Designing a minibinder against a HigB family toxin

Our target is a bacterial toxin of the HigB family, part of a type II toxin-antitoxin system. The site we are looking at spans its N-terminal helices and nearby residues from the C-terminal region. All structures and binding outcomes here come from computation, and none is an experimental result.

Target sequence: MHIVKQKTLTDFWTVHRRSEKPLKRWYKIVAESNYANFNDLRKTFPSADLVDGTWVVFDIGGNKYRLATVIHFNKGRVYIRAVMTHDEYDSADWKTWVGGQHHG

Starting binder, 93 residues: QVFTEDEIEEIEYEGVDPYQENAKSKKLKKLAQKFLSYLEKGKSPKKLIKILKKMKKILGNDAKNFLFNLYRVVSMKKGANKELKKTLKELMQ

This is the structural model for those sequences.
Amino acid sequence: MHIVKQKTLTDFWTVHRRSEKPLKRWYKIVAESNYANFNDLRKTFPSADLVDGTWVVFDIGGNKYRLATVIHFNKGRVYIRAVMTHDEYDSADWKTWVGGQHHG
Amino acid sequence: QVFTEDEIEEIEYEGVDPYQENAKSKKLKKLAQKFLSYLEKGKSPKKLIKILKKMKKILGNDAKNFLFNLYRVVSMKKGANKELKKTLKELMQ
Repeated sequence: MHIVKQKTLTDFWTVHRRSEKPLKRWYKIVAESNYANFNDLRKTFPSADLVDGTWVVFDIGGNKYRLATVIHFNKGRVYIRAVMTHDEYDSADWKTWVGGQHHG
Repeated sequence: QVFTEDEIEEIEYEGVDPYQENAKSKKLKKLAQKFLSYLEKGKSPKKLIKILKKMKKILGNDAKNFLFNLYRVVSMKKGANKELKKTLKELMQ
């Protein structure tokens, strides 16, 4: 899979240092893989969730972080949309970050 | 808005090693650690703003997402300083 917006990962782990190793591991696995669909991806990432039919959300570093993506399986591309703590994912309207981050 | 900018960015990043660190990223990491330590210790907003401005200078025009990560950390802190949050928002523009 081709991963887009990987600077989003580096910006996050520079602030959240403990996320660096698990995010790098996620990046390497996905960059070296080809997934035909979401069910195929879940064989590698059993805890991945499809949210609103739109976002693929990964558990990173156990229960500590969430990685929100959009995946175009037919093009083999993964777009990084947001990285956040578990608490931010549960308490924040992160979907407005993804959809509205260019609006302010 | 769709992912056209993301597709262009992918082409530009092809062949770049995302794990490679350089002097700029090492300096930014040290400043971020100092900022977070001062925030936890309750250091004055003036000291925190000085660190933010140093980090903004390093990041240049590509600072928005990084500073948003810091903004979220500050906003989760009880009694978060209003001037600090305002300065973060201004620097993200």

At the start, the binder's second and fourth helices lie against target T14 and V15, while a loop reaches toward target K24 and Y27. Each trial makes one or more mutations in the binder and is compared with the parent sequence, the best design up to that point.

1. Y13->F/A32->G is predicted to diminish binding sharply. Loop residue Y13 only grazes target Q6 and K7, while A32, in helix 2, rests against target T14. The variant cannot be placed reliably on the target. Glycine removes a methyl group and tends to loosen helices, a plausible cause, though we cannot separate the two mutations.

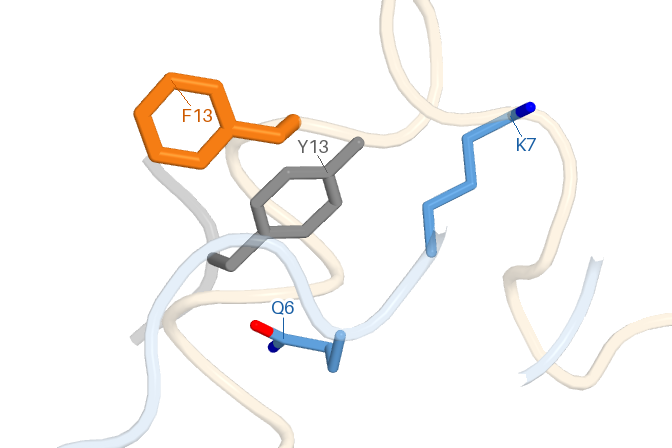
Y13->F overlaid on the parent's pose near target Q6 and K7, with the old side chain gray, the new one orange and target residues blue. The close-ups each come from a single predicted structure, whose polar contacts are dashed; the text goes by what most predictions agree on, which may be fewer bonds.

2. With E5->S, we get a much poorer predicted binder. This helix 1 position has no stable contact with the target as either glutamate or serine, so the contacts leave the loss unexplained.

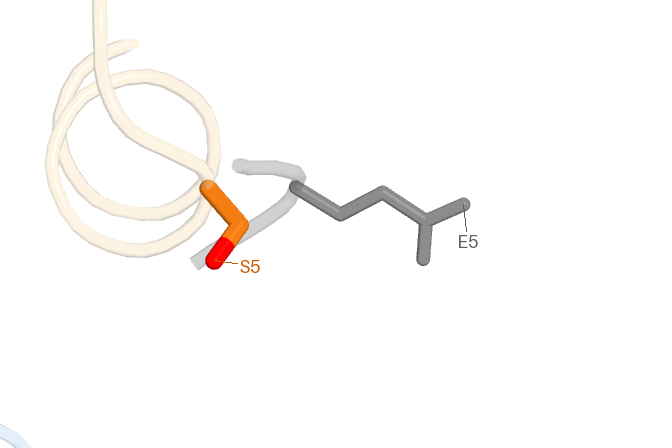
E5->S with the old binder overlaid on the new pose, and no target residue near enough to draw.

3. D62->E/R72->Q is predicted to be very harmful. In the parent sequence, loop residue D62 holds target K7 through a salt bridge and a backbone hydrogen bond. R72, in helix 4, pairs with target E88, lies against W97 and hydrogen-bonds to the V83 backbone. The variant's pose is uncertain. Lengthening the acid could spoil its geometry, and glutamine cannot form a salt bridge, so either might be responsible.

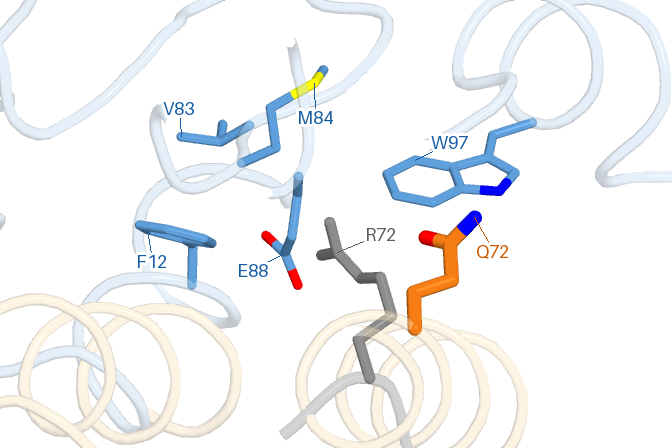
R72->Q overlaid on the parent's pose beside target V83, E88 and W97.

4. K29->R/Q33->D is expected to enhance affinity. Both positions are in helix 2. Q33 simply touches target R17, whereas D33 forms a salt bridge with it. R29 keeps the lysine's salt bridge to target E20, although its positive charge now sits near R17. The new charge pair is the likeliest benefit, but the pose also shifts and neither mutation is tested alone. Both enter the parent sequence.

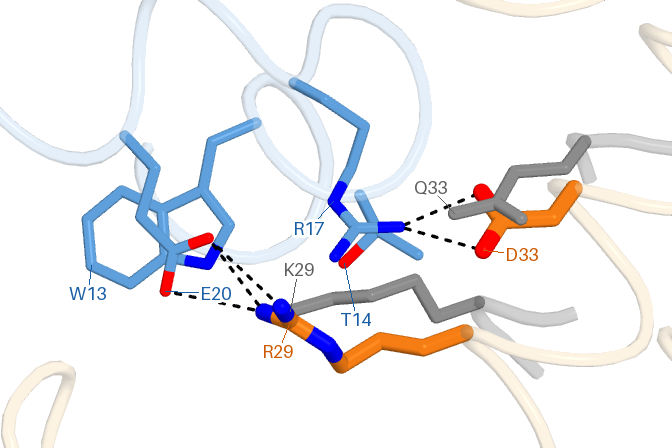
K29->R/Q33->D with target W13, T14, R17 and E20.

5. The L59->Y variant is expected to be a far weaker binder. L59, in helix 3, makes no lasting target contact, and tyrosine just brushes target D11 and T14 in a shifted pose. The larger ring may disturb the binder's own core while adding little to the interface.

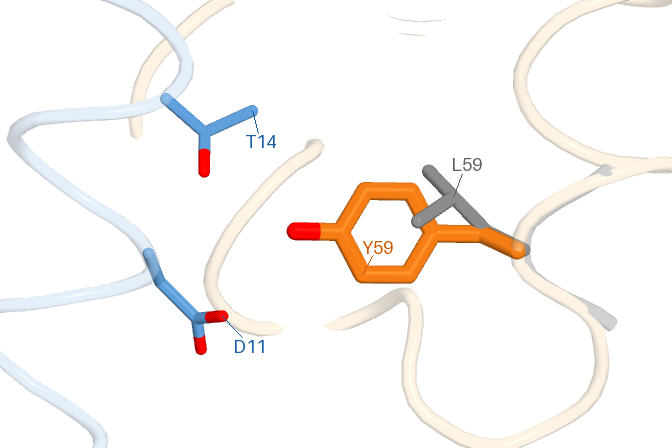
L59->Y near target D11 and T14, with the old binder overlaid on the new pose.

6. E12->L/F66->Y is predicted to reduce affinity greatly. Loop residue E12 has no steady partner, but F66, in helix 4, lies across target D11, T14 and V15. No dependable pose emerges for the variant. A hydroxyl may be hard to accommodate in that contact, though the loop mutation could also matter.

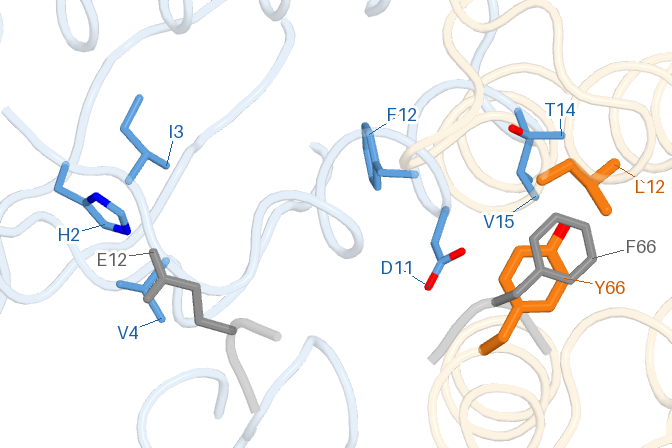
F66->Y/E12->L overlaid on the parent's pose, with target residues including V4, D11, T14 and V15.

7. K64->R/N69->I gives a better predicted binder. In helix 4, position 64 touches target Q101 both before and after. N69 hydrogen-bonds to the target's D11 backbone and contacts F12 and V15; isoleucine gives up that bond and nestles against all these residues. A nonpolar side chain probably suits this largely hydrophobic patch, although its contribution is not isolated. We carry both mutations forward.

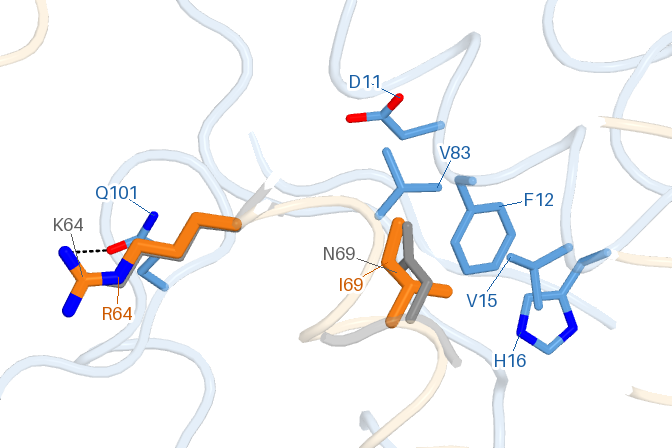
N69->I/K64->R with target D11, F12, V15 and Q101.

8. N65->L/R72->Y is predicted to diminish binding severely. N65, in helix 4, loses its hydrogen bond to target D11, and the binder adopts a different pose, with L65 against target V51 and Y89. Y72 hydrogen-bonds to target E88 and the V83 backbone, but lacks arginine's salt bridge and W97 contact. These polar side chains may help fix the binder's orientation.

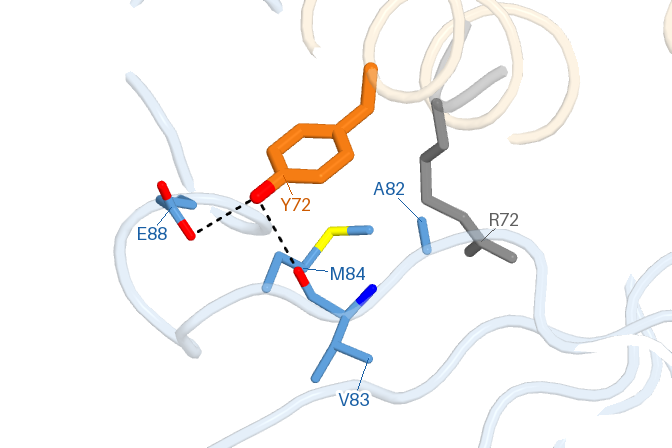
R72->Y beside target A82, V83, M84 and E88, with the old binder overlaid on the new pose.

9. F66->Y/I69->V is expected to make a weaker binder. Y66 keeps phenylalanine's partners, while the shorter V69 retains target F12 and V15 but no longer reaches D11. As the pose shifts, binder F3 meets target I29 and binder D17 pairs with target K24, but binder Y19 and L28 lose their side-chain fit against target K24 and T14, respectively. Tyrosine at 66 has now appeared in two losing pairs, which is suggestive without being proof.

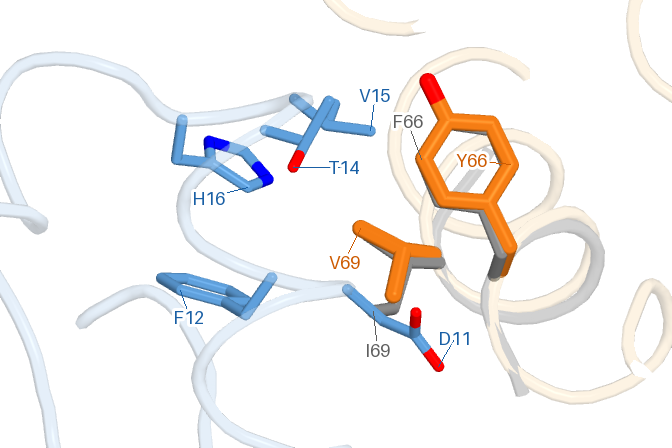
I69->V/F66->Y with target D11, F12, T14 and V15.

10. E10->D is predicted to be harmless, with no real gain. In helix 1 of the starting design, E10 pairs with target R77, but in the current parent sequence it has no stable partner, and neither does aspartate. A shift in pose takes binder P18 off target W13 and Y27, and binder F68 off target H102, at little apparent cost. We keep E10.

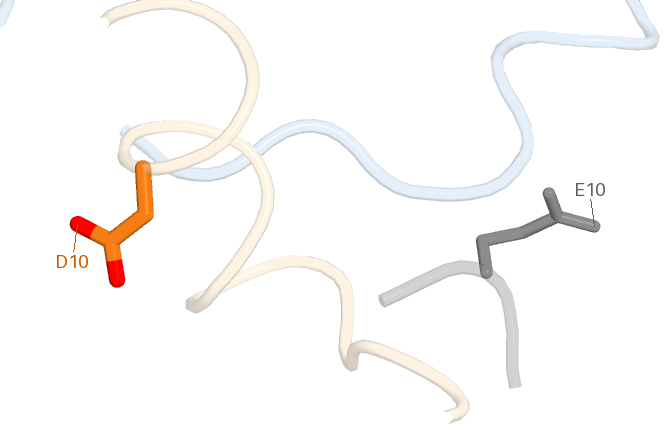
E10->D with the old binder overlaid on the new pose, and no target residue within drawing range.

11. For R64->L/F68->Y, the prediction is a much poorer binder. R64 touches target Q101, and F68, also in helix 4, sits against target W97, G100, Q101 and H102 near the C-terminus. The variant's placement is unreliable. Both mutations alter the side chains facing this tail, and we cannot say which costs more.

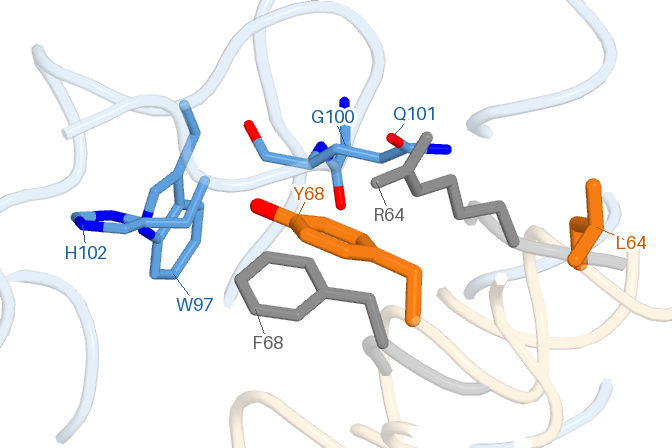
F68->Y/R64->L overlaid on the parent's pose beside target W97, G100, Q101 and H102.

12. R64->Y leaves predicted affinity about the same. Tyrosine touches target G100 instead of Q101, and binder F68 slips away from target H102 as the pose adjusts. Position 64 therefore does not seem to need a positive charge. The parent sequence keeps its arginine.

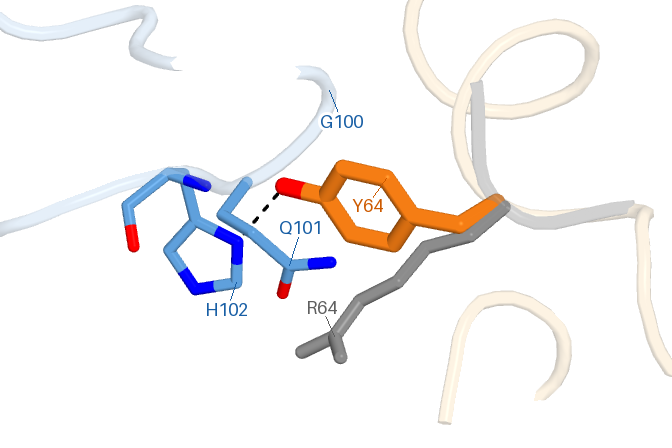
R64->Y with target G100, Q101 and H102.

13. E10->I/F68->Y is predicted to be harmful. Position 10 stays out of steady contact. Y68 retains target W97 and H102 but loses G100 and Q101, and the shifted pose separates binder P18 from target W13. The hydroxyl may worsen the fit against the tail, though isoleucine could also affect helix 1.

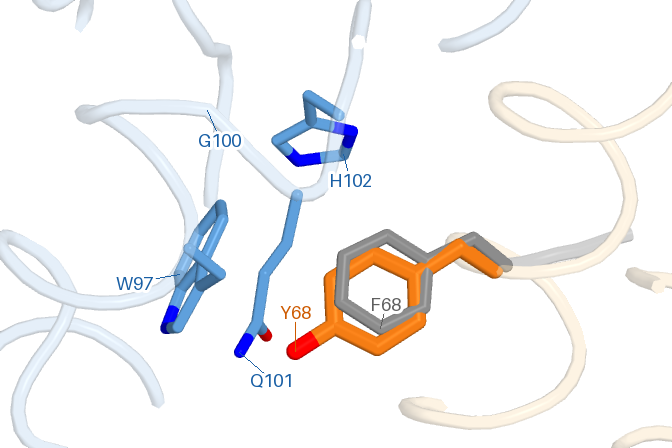
F68->Y with target W97, G100, Q101 and H102.

14. E7->Q/F68->I is expected to reduce affinity. E7, in helix 1, has no lasting partner in this parent sequence, nor does glutamine. The pose shifts, and I68 keeps only a glancing contact with target H102. A short, branched side chain probably cannot replace a flat ring against target W97.

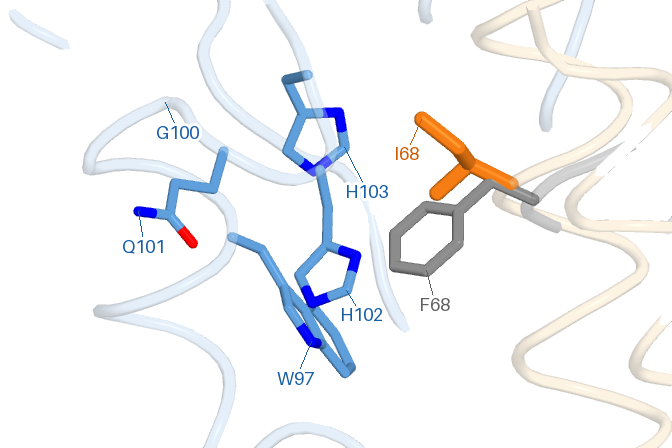
F68->I with target W97 and the stretch from G100 to H103.

15. E14->L/F68->L yields a poorer predicted binder. Loop position 14 makes no steady contact in either form, and L68 loses its hold on the target altogether. The pose moves, drawing binder P18 away from target Q6 and Y27. Every replacement of F68 has come with a second mutation, but together they point toward phenylalanine.

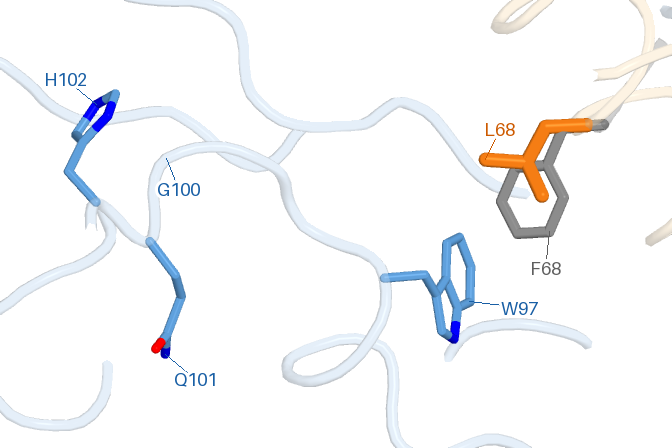
F68->L with target W97, G100, Q101 and H102.

16. Y19->F is predicted to boost binding. In the parent sequence, this loop tyrosine touches target K24 and hydrogen-bonds to its backbone. Without the hydroxyl, the ring settles among target Q6, W13, K24 and Y27. The pose shifts and binder R29 loses its salt bridge to target E20, yet the broader, partly aromatic contact appears to outweigh both lost polar interactions. This single mutation earns the credit and joins the parent sequence.

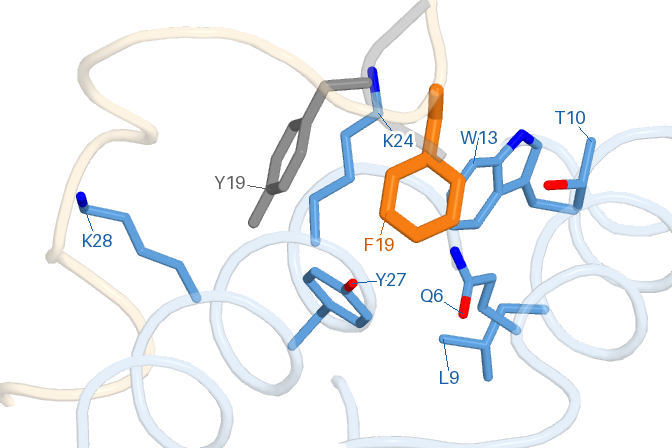
Y19->F with target residues including Q6, W13, K24 and Y27.

17. P18->L/N65->I is expected to be a much weaker binder. P18 rests on target Y27, and N65 hydrogen-bonds to target D11. The variant finds no trustworthy pose. Losing proline may loosen the loop that presents F19, while isoleucine, like leucine earlier, offers the target's aspartate no hydrogen bond.

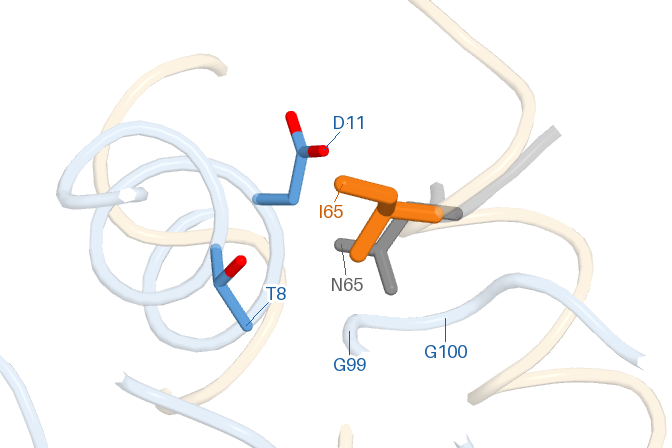
N65->I overlaid on the parent's pose near target T8, D11, G99 and G100.

18. R29->Q/I69->F is predicted to diminish binding. Q29 removes the like charge beside target R17 and hydrogen-bonds to the target's T14 backbone. F69 extends isoleucine's contacts to target T8 and V83, and binder F19 gains target L9. However, the binder's D62 salt bridge to target K7 and N65 hydrogen bond to target D11 both disappear. The bulkier ring may pry those polar pairs apart, though it is not tested alone.

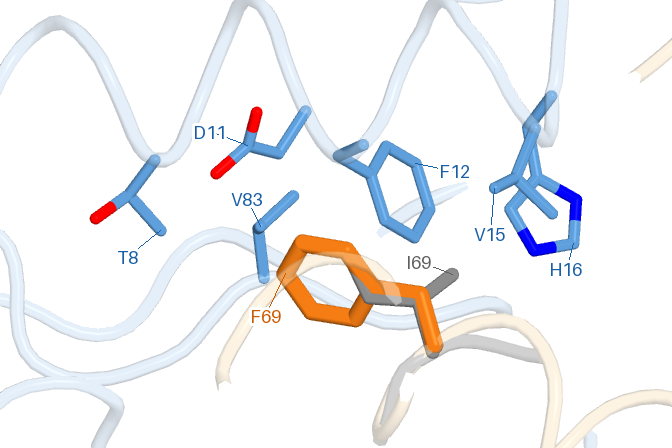
I69->F with target T8, D11, F12, V15 and V83.

The best design overall comes from trial 16 and carries Y19->F/K29->R/Q33->D/K64->R/N69->I. It is a far better predicted binder than the starting design, and its interface is modelled with confidence.

Final binder: QVFTEDEIEEIEYEGVDPFQENAKSKKLRKLADKFLSYLEKGKSPKKLIKILKKMKKILGNDARNFLFILYRVVSMKKGANKELKKTLKELMQ

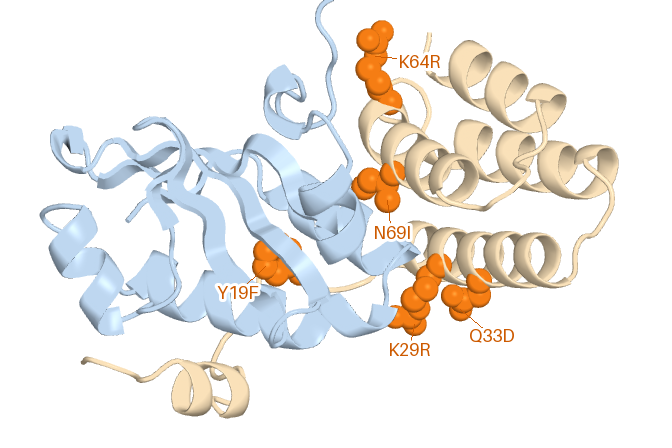
The final complex, with the target pale blue, the binder pale orange and side chains that differ from the start as orange spheres.

So what does this target want? The predictions favor a nonpolar center, with binder F66 and I69 covering target D11, F12, T14 and V15, flanked by binder L28, L36 and L70. At position 69, isoleucine appears to be a good size, since the variants with valine and phenylalanine fare worse. On one side, binder F19 fits against target W13 and Y27, the only gain traced to a single mutation. On the other, binder F68 meets target W97 and H102.

Around that center, the predictions favor matched polar partners: binder D33 for target R17, D62 for K7, N65 for D11, and R72 for E88 and the V83 backbone. Binder position 64 accepts arginine or tyrosine. Helix 1 deserves caution, because E5->S is predicted to be costly even without a contact, and in the final complex binder E5 hydrogen-bonds to target S47.

The predictions argue against tyrosine at binder positions 19 and 59. On the weaker evidence of paired mutations, they also argue against tyrosine at 66 or 68, aliphatic side chains at 65 or 68, and removing the charge at 72. Added bulk seems useful only if the surrounding hydrogen bonds and salt bridges that orient the binder survive.